The target is a bacterial SnoaL-like polyketide cyclase.

Target sequence: MTNKELIKSFFYEGYGNKNYNFVLEHVAKDYVDHSPAGARSNEDAVGILKCVSNMFEGMNVEIMDIFEENGMVATRVKYDAIHAGECMGIQATGRHITFEALENFKIENGKIVESWGYWPNKEIEQLLQL

Starting binder sequence: MEELYEKIIGMTDKEVIEKAPEIFKILKEEFGEDFDEYFEKEYNPKSPQQLIYFFIRAIRFLQKKRAQ

Folding the sequences together gives this model.
């Protein structure tokens, strides 16, 4: 599996299919998430994905851009979901929302070892308040 | 411990703020000084959601450390 294929599979399996075993197998045990969620293991990554699945139902992820150089994969991804649970202090609205995010991944020996992921939280909050 | 972990994942912002003292007490009773050390190194949540993340990370880190 190429590094790009691994990252595409991470998005589809982790968010789309809730396949947490895939995440445990392909994210390093000592993974470092530099985002505000702050995961420090593949088990933390699973816990964070579970939290996201409580906020958003039917989540679909589309890879808009994907690039690789020297074991770093850079992405722009589009999320499409139903606001089904509390998010940013806003109770479930049932609204269909769409937003894009940027995330970079460092890959070593076929595993994700680090990431830098940034969701547009202000824009998401505004969408939930409509 | 697994029951607590899953409960925290499902909490709202209001719930985690209100229950945080109880969760701290449970984690301190379960993990002792290892929790104190983890707290001193890692506690810096900037939102209720980051507090949830702090708790679920703490549980998994401390369980793993104890099994070593």
């Amino acid at each position: 599996m190429t590094n790009k294929e691994l990252i595409k599979s991470f998005f589809y399996e982790g968010y789309g299919n809730k396949n947490y075993n895939f995440v445990l197998e392909h994210v390093a045990k000592d993974y470092v998430d530099h985002s505000p969620a702050g995961a420090r293991s593949n088990e933390d990554a699973v816990g964070i994905l579970k939290c996201v699945s409580n906020m958003f139902e039917g989540m679909n992820v589309e890879i808009m851009d994907i690039f690789e150089e020297n074991g770093m994969v850079a992405t722009r991804v589009k999320y499409d979901a139903i606001h089904a649970g509390e998010c940013m202090g806003i109770q479930a609205t049932g609204r269909h929302i769409t937003f894009e995010a940027l995330e970079n991944f460092k890959i070593e020996n076929g595993k994700i070892v680090e990431s830098w992921g940034y969701w547009p939280n202000k824009e998401i909050e505004q969408l939930l308040q409509l | 411990m697994e029951e607590l972990y899953e409960k925290i994942i499902g909490m709202t912002d209001k719930e985690v703020i209100e229950k945080a003292p109880e969760i701290f007490k449970i984690l301190k009773e379960e993990f002792g000084e290892d929790f104190d050390e983890y707290f001193e190194k890692e506690y810096n949540p900037k939102s209720p959601q980051q507090l949830i993340y702090f708790f679920i990370r703490a549980i998994r880190f401390l369980q793993k450390k104890r099994a070593q």

All structures and outcomes here came from computational prediction, and none was measured in an assay.

## Design 1: I9E/T12S/I52F/R60N

With I9->E/T12->S/I52->F/R60->N, predicted binding was weaker than for the starting binder, the first baseline. Binder I9 had rested against target K50 and C51, with a backbone hydrogen bond to N54. Binder T12 and R60 had lain against target E86 and E43 respectively, while I52 only grazed C51. The variant could not be placed reliably, so its contacts were unknown. A charge in place of the hydrophobic I9 may have contributed.

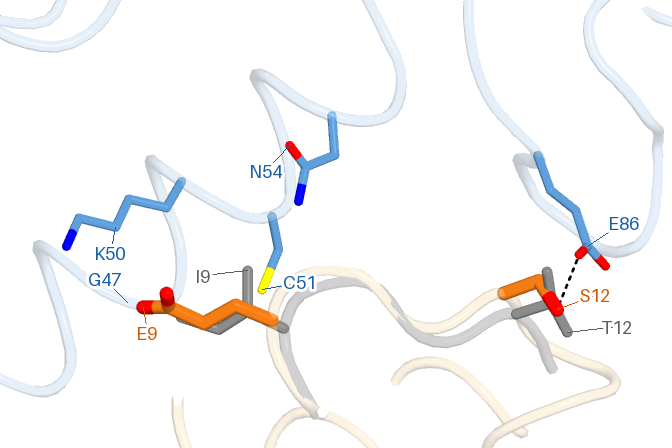
I9->E/T12->S near target K50, C51, N54 and E86, with old side chains gray, new ones orange and target residues blue. Each close-up shows one of several predicted models, with close polar atoms joined by dashes; some don't hold up in repeat predictions, and the text doesn't count them.

## Design 2: T12S/Q50A

T12->S/Q50->A was predicted to strengthen binding greatly, and this became the baseline. In the binder loop, S12 only brushed target E86, where threonine had packed against it. On binder helix 4, A50 gave up the glutamine's faint contact with target P36. These lighter contacts did not explain the gain, and neither mutation was tested alone.

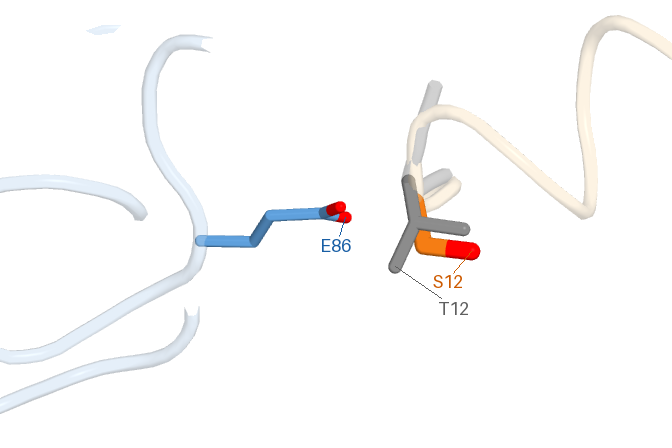
T12->S beside target E86.

## Design 3: I9L/I56L

Predicted affinity decreased sharply with I9->L/I56->L. In the baseline, binder I9 on helix 1 met target K50 and C51, and I56 on helix 4 sat against target G47. No dependable binding mode emerged for the leucines. Leucine is as large as isoleucine but branches farther from the backbone, so shape probably mattered at one or both sites.

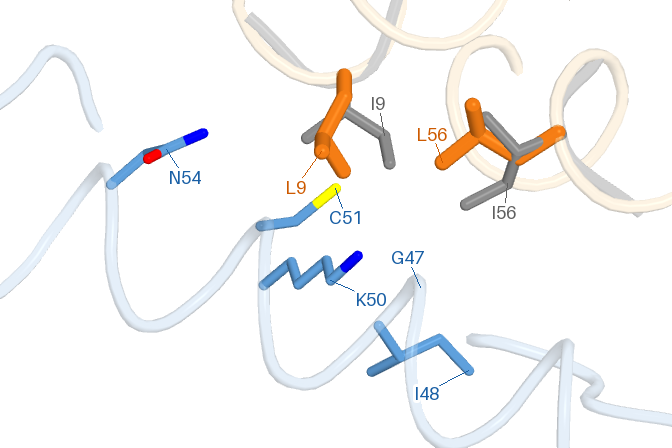
I9->L/I56->L with target G47, I48, K50, C51 and N54.

## Design 4: I52W/R57V

I52->W/R57->V was predicted to impair binding severely. Binder R57 had hydrogen-bonded to the backbone of target A37 and G38 and lain against G38 and D44. A valine side chain cannot make such bonds, and tryptophan may have been too bulky where I52 just reached target C51. Both explanations were inferences, since the modelled complex was uncertain.

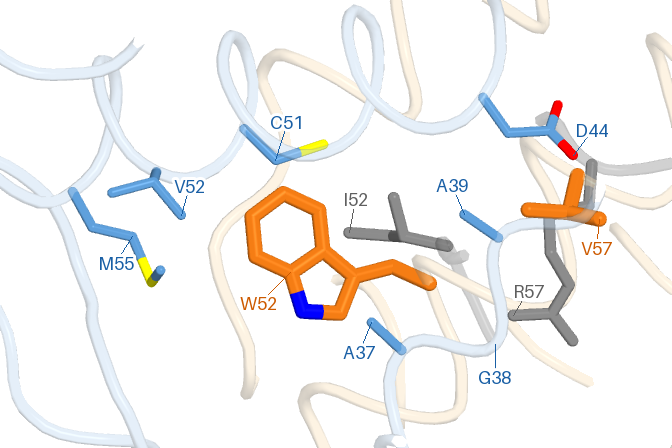
I52->W/R57->V with target A37, G38, D44, C51 and M55.

## Design 5: I56T/R60P

For I56->T/R60->P, predicted binding was much weaker. The original binder residues had covered target G47 and E43 respectively, and the variant found no convincing placement. Proline lacks the backbone NH that a helix needs and could have distorted helix 4, while threonine put a polar group at a hydrophobic contact.

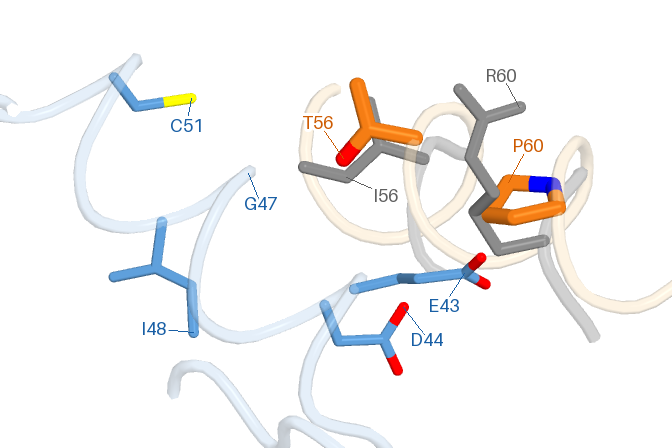
I56->T/R60->P with target E43, D44, G47 and I48.

## Design 6: I9E/R57M

The pair I9->E/R57->M caused a large decrease in predicted affinity. The new contacts could not be read with confidence. Methionine keeps much of arginine's reach but cannot donate hydrogen bonds to the backbone of target A37 and G38. Glutamate also seemed a poor substitute for binder I9 against target C51, despite the positive target K50 nearby.

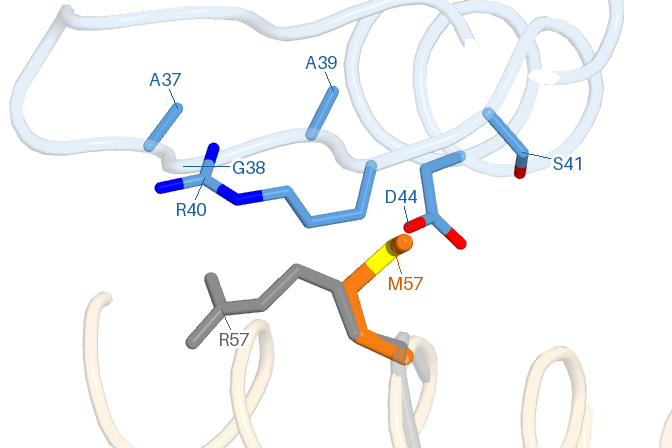
R57->M laid onto the earlier design's pose, near target A37, G38 and D44.

## Design 7: I9V/G10T/Y53F/K64R

I9->V/G10->T/Y53->F/K64->R was predicted to weaken binding. Binder V9 still packed against target K50 and C51 but lost the backbone hydrogen bond to N54, which T10 skimmed as glycine had. Binder F53 kept the tyrosine's contacts with target A37, I48 and C51. R64 had no steady partner, whereas K64 had grazed target K29 and S41.

Elsewhere, binder Q49 lost its packing against target M55. The losses at N54 and M55 suggested a small shift in how the binder sat, though no single mutation could be blamed.

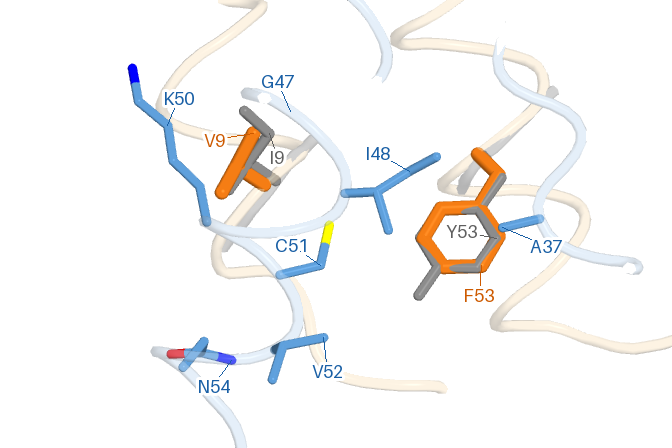
I9->V/Y53->F with target A37, I48, K50, C51 and N54.

## Design 8: I9A/I56V/R57L/R60I

Predicted binding was far weaker after I9->A/I56->V/R57->L/R60->I. All four mutations shortened binder side chains that had touched the target, along its helix from E43 to C51, and no reliable complex was obtained. Reduced packing and the removal of R57's hydrogen bonds to the target loop were both plausible causes.

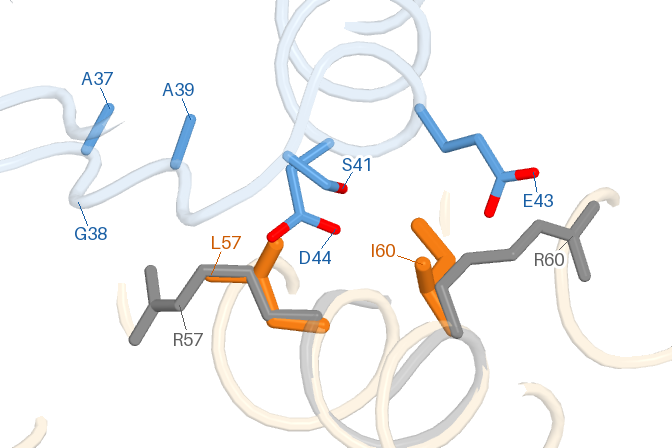
R57->L/R60->I overlaid on the earlier design's pose, with target A37, G38, E43 and D44.

## Design 9: G10Q/S12Y/D13W/R57F

With G10->Q/S12->Y/D13->W/R57->F, predicted affinity decreased steeply. Binder G10 had been near target N54, S12 and D13 had faced target E86, and D13 had also hydrogen-bonded to the backbone of target G89. The variant's position was unresolved. Large aromatics may have crowded that target loop, while phenylalanine could not replace the polar contacts of binder R57.

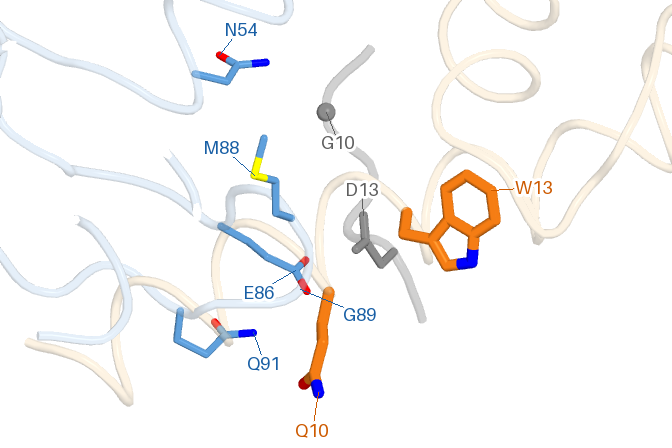
G10->Q/D13->W placed on the earlier design's pose, with target N54, E86, M88 and G89.

## Design 10: S12T/I52P/R57G/R60I

S12->T/I52->P/R57->G/R60->I was predicted to weaken binding drastically. It removed the binder arginines that had engaged target A37, G38, D44 and E43, and gave no trustworthy arrangement. Proline and glycine both tend to destabilize helices, so helix 4 itself may have suffered. Any effect of restoring threonine beside target E86 could not be separated out.

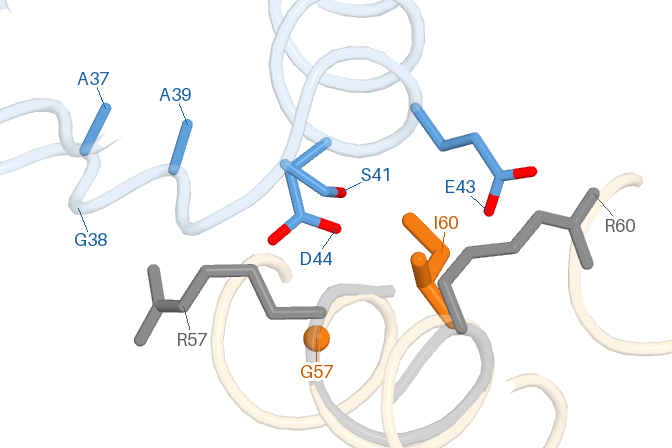
R57->G/R60->I laid onto the earlier design's pose, near target A37, G38, E43 and D44.

## Design 11: R60Y/K64Y

R60->Y/K64->Y left predicted binding much weaker. Binder R60 had leaned on target E43, and K64 had been at the fringe of the site, near target K29. The tyrosines' contacts could not be established. Replacing flexible, positive side chains with rigid rings probably suited the acidic patch at target E43 and D44 poorly.

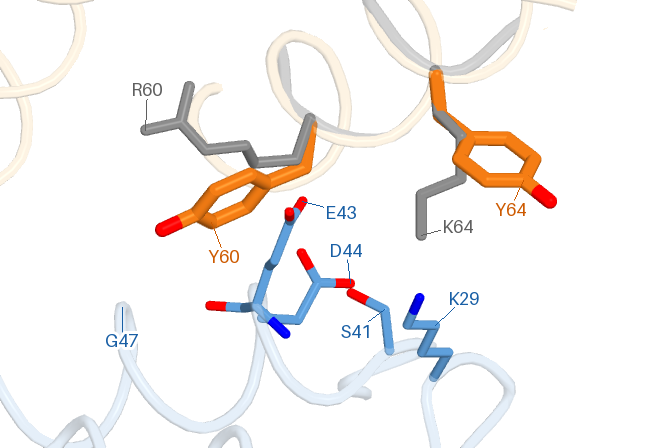
R60->Y/K64->Y overlaid on the earlier design's pose, with target K29, S41, E43 and D44.

## Design 12: G10Y

On its own, G10->Y was predicted to impair binding severely. Binder G10 had made only glancing contact with target N54, yet the variant had no well-defined binding mode. That faint contact did not explain so large an effect, although a broad, rigid ring might not have fitted there.

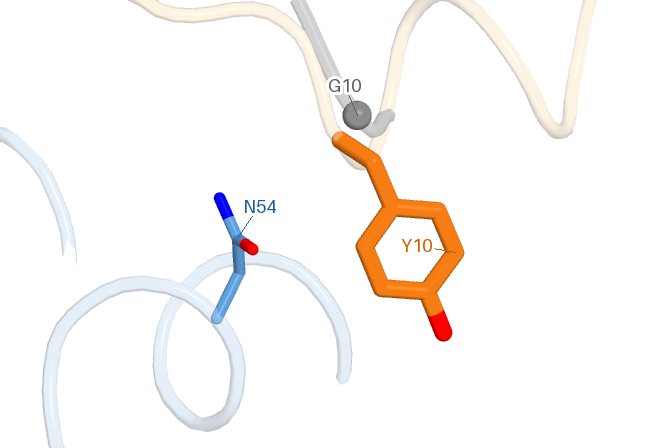
G10->Y beside target N54.

## Design 13: D13S

Predicted affinity increased with D13->S, which joined the baseline. On binder helix 2, D13 had packed against target E86 and made a backbone hydrogen bond to it, but had also held a negative charge close to that glutamate. S13 kept the backbone bond and added a further hydrogen bond to E86, and binder S12 now packed against E86 too. Relief of charge repulsion, together with these new contacts, probably outweighed losing the aspartate's packing and its bond to the backbone of target G89.

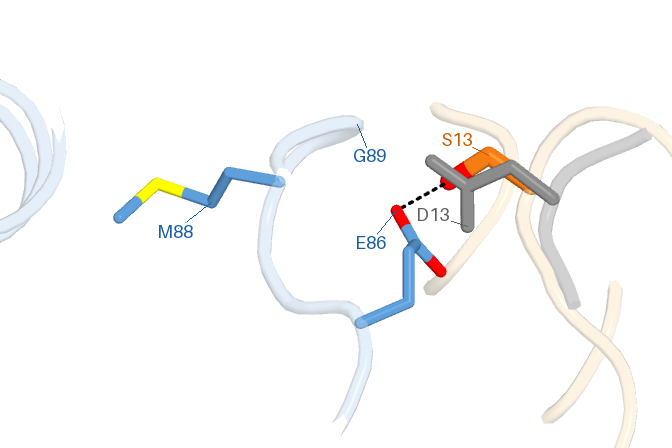
D13->S with target E86, M88 and G89.

## Design 14: G10K

G10->K left predicted binding essentially unchanged, and the baseline kept its glycine. Binder K10 merely brushed target N54, as G10 had. The position therefore did not require a tiny residue. Flexible lysine could presumably bend away where the tyrosine of design 12 could not, although the two were tested on different baselines.

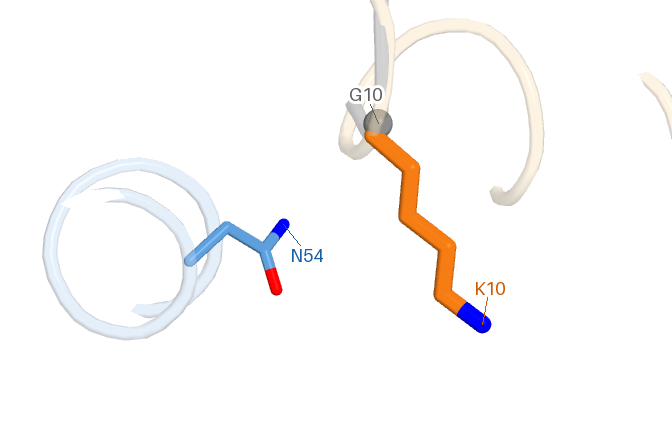
G10->K beside target N54.

## Design 15: Q49V

Q49->V was predicted to weaken binding. Both residues at this binder position packed against target M55, so the contacts offered no clear explanation. Valine is shorter and less favorable in a helix than glutamine, and either property could have mattered.

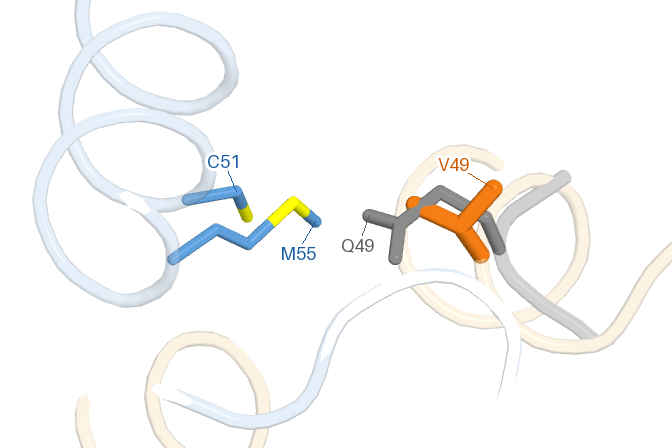
Q49->V with target C51 and M55.

## Design 16: G10K/E33D/A50Q/K64R

The combination G10->K/E33->D/A50->Q/K64->R was predicted to improve binding, and all four mutations entered the baseline. Where binder K64 had only skimmed target K29, R64 formed a hydrogen bond with target S41 and a salt bridge with E43. Binder K10 stayed in marginal contact with target N54, Q50 regained its light touch on target P36, and position 33 on helix 3 had no steady target contact before or after.

R64 offered the most visible explanation, since arginine's guanidinium group can engage several partners at once. However, it was never tested alone, and it had not made these contacts in design 7, so any benefit seemed to depend on the surrounding sequence.

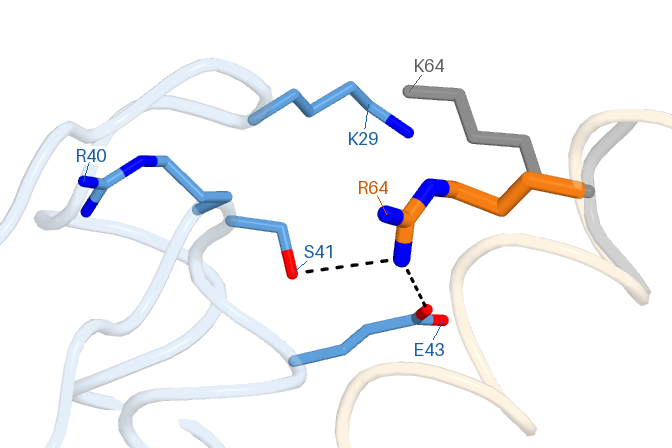
K64->R with target K29, R40, S41 and E43.

## Design 17: Y5D/E6L/Y53F/R57L

After Y5->D/E6->L/Y53->F/R57->L, predicted affinity decreased greatly. The variant could not be positioned with confidence. The leucines could supply neither binder E6's salt bridge with target K50 nor R57's hydrogen bonds to the target loop. Aspartate added negative charge where binder Y5 had grazed target E43 and G47. F53 had preserved the ring's packing in design 7, making it a less obvious suspect.

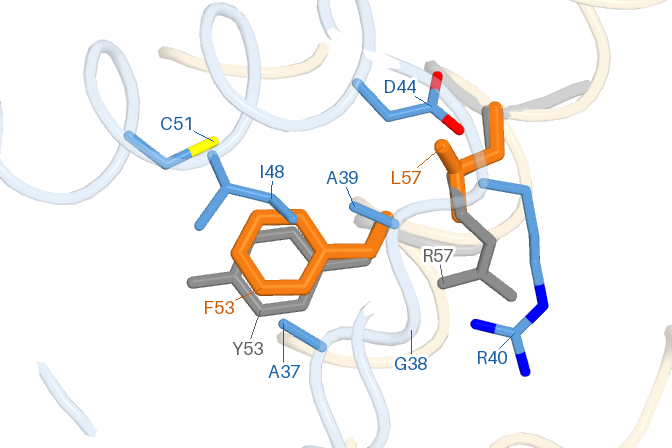
Y53->F/R57->L laid onto the earlier design's pose, with target A37, G38, D44, I48 and C51.

## The final sequence and what the predictions favored

Design 16 ranked highest, with a confidently modelled interface and far stronger predicted binding than the start. It carried G10->K/T12->S/D13->S/E33->D/K64->R, with position 50 back at glutamine.

Final binder sequence: MEELYEKIIKMSSKEVIEKAPEIFKILKEEFGDDFDEYFEKEYNPKSPQQLIYFFIRAIRFLQRKRAQ

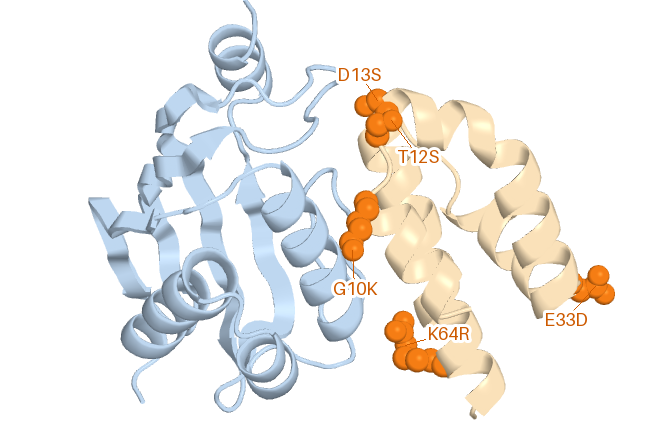
The whole final complex, with the target pale blue, the binder pale orange and side chains that differ from the start as orange spheres.

The predictions favored a hydrophobic center, with binder I9 against target K50 and C51, I56 over G47, and the Y53 ring on A37, I48 and C51. Around it, the preferred design paired acidic E6 with target K50, kept glutamine at 49 against target M55, and presented arginines along helix 4: R57 to the backbone of target A37 and G38, R60 to E43, and R64 to S41 and E43. Beside target E86, small, uncharged hydroxyl residues did best, with the clearest evidence for binder S13.

The single mutations argued against aspartate at binder position 13, valine at 49 and tyrosine at 10, where lysine was tolerated. Every design that replaced binder I9, I52, Y53, I56, R57 or R60, including those with proline in helix 4, had weaker predicted binding. Those mutations always came in groups, so the predictions favored keeping these residues without showing how much each contributed.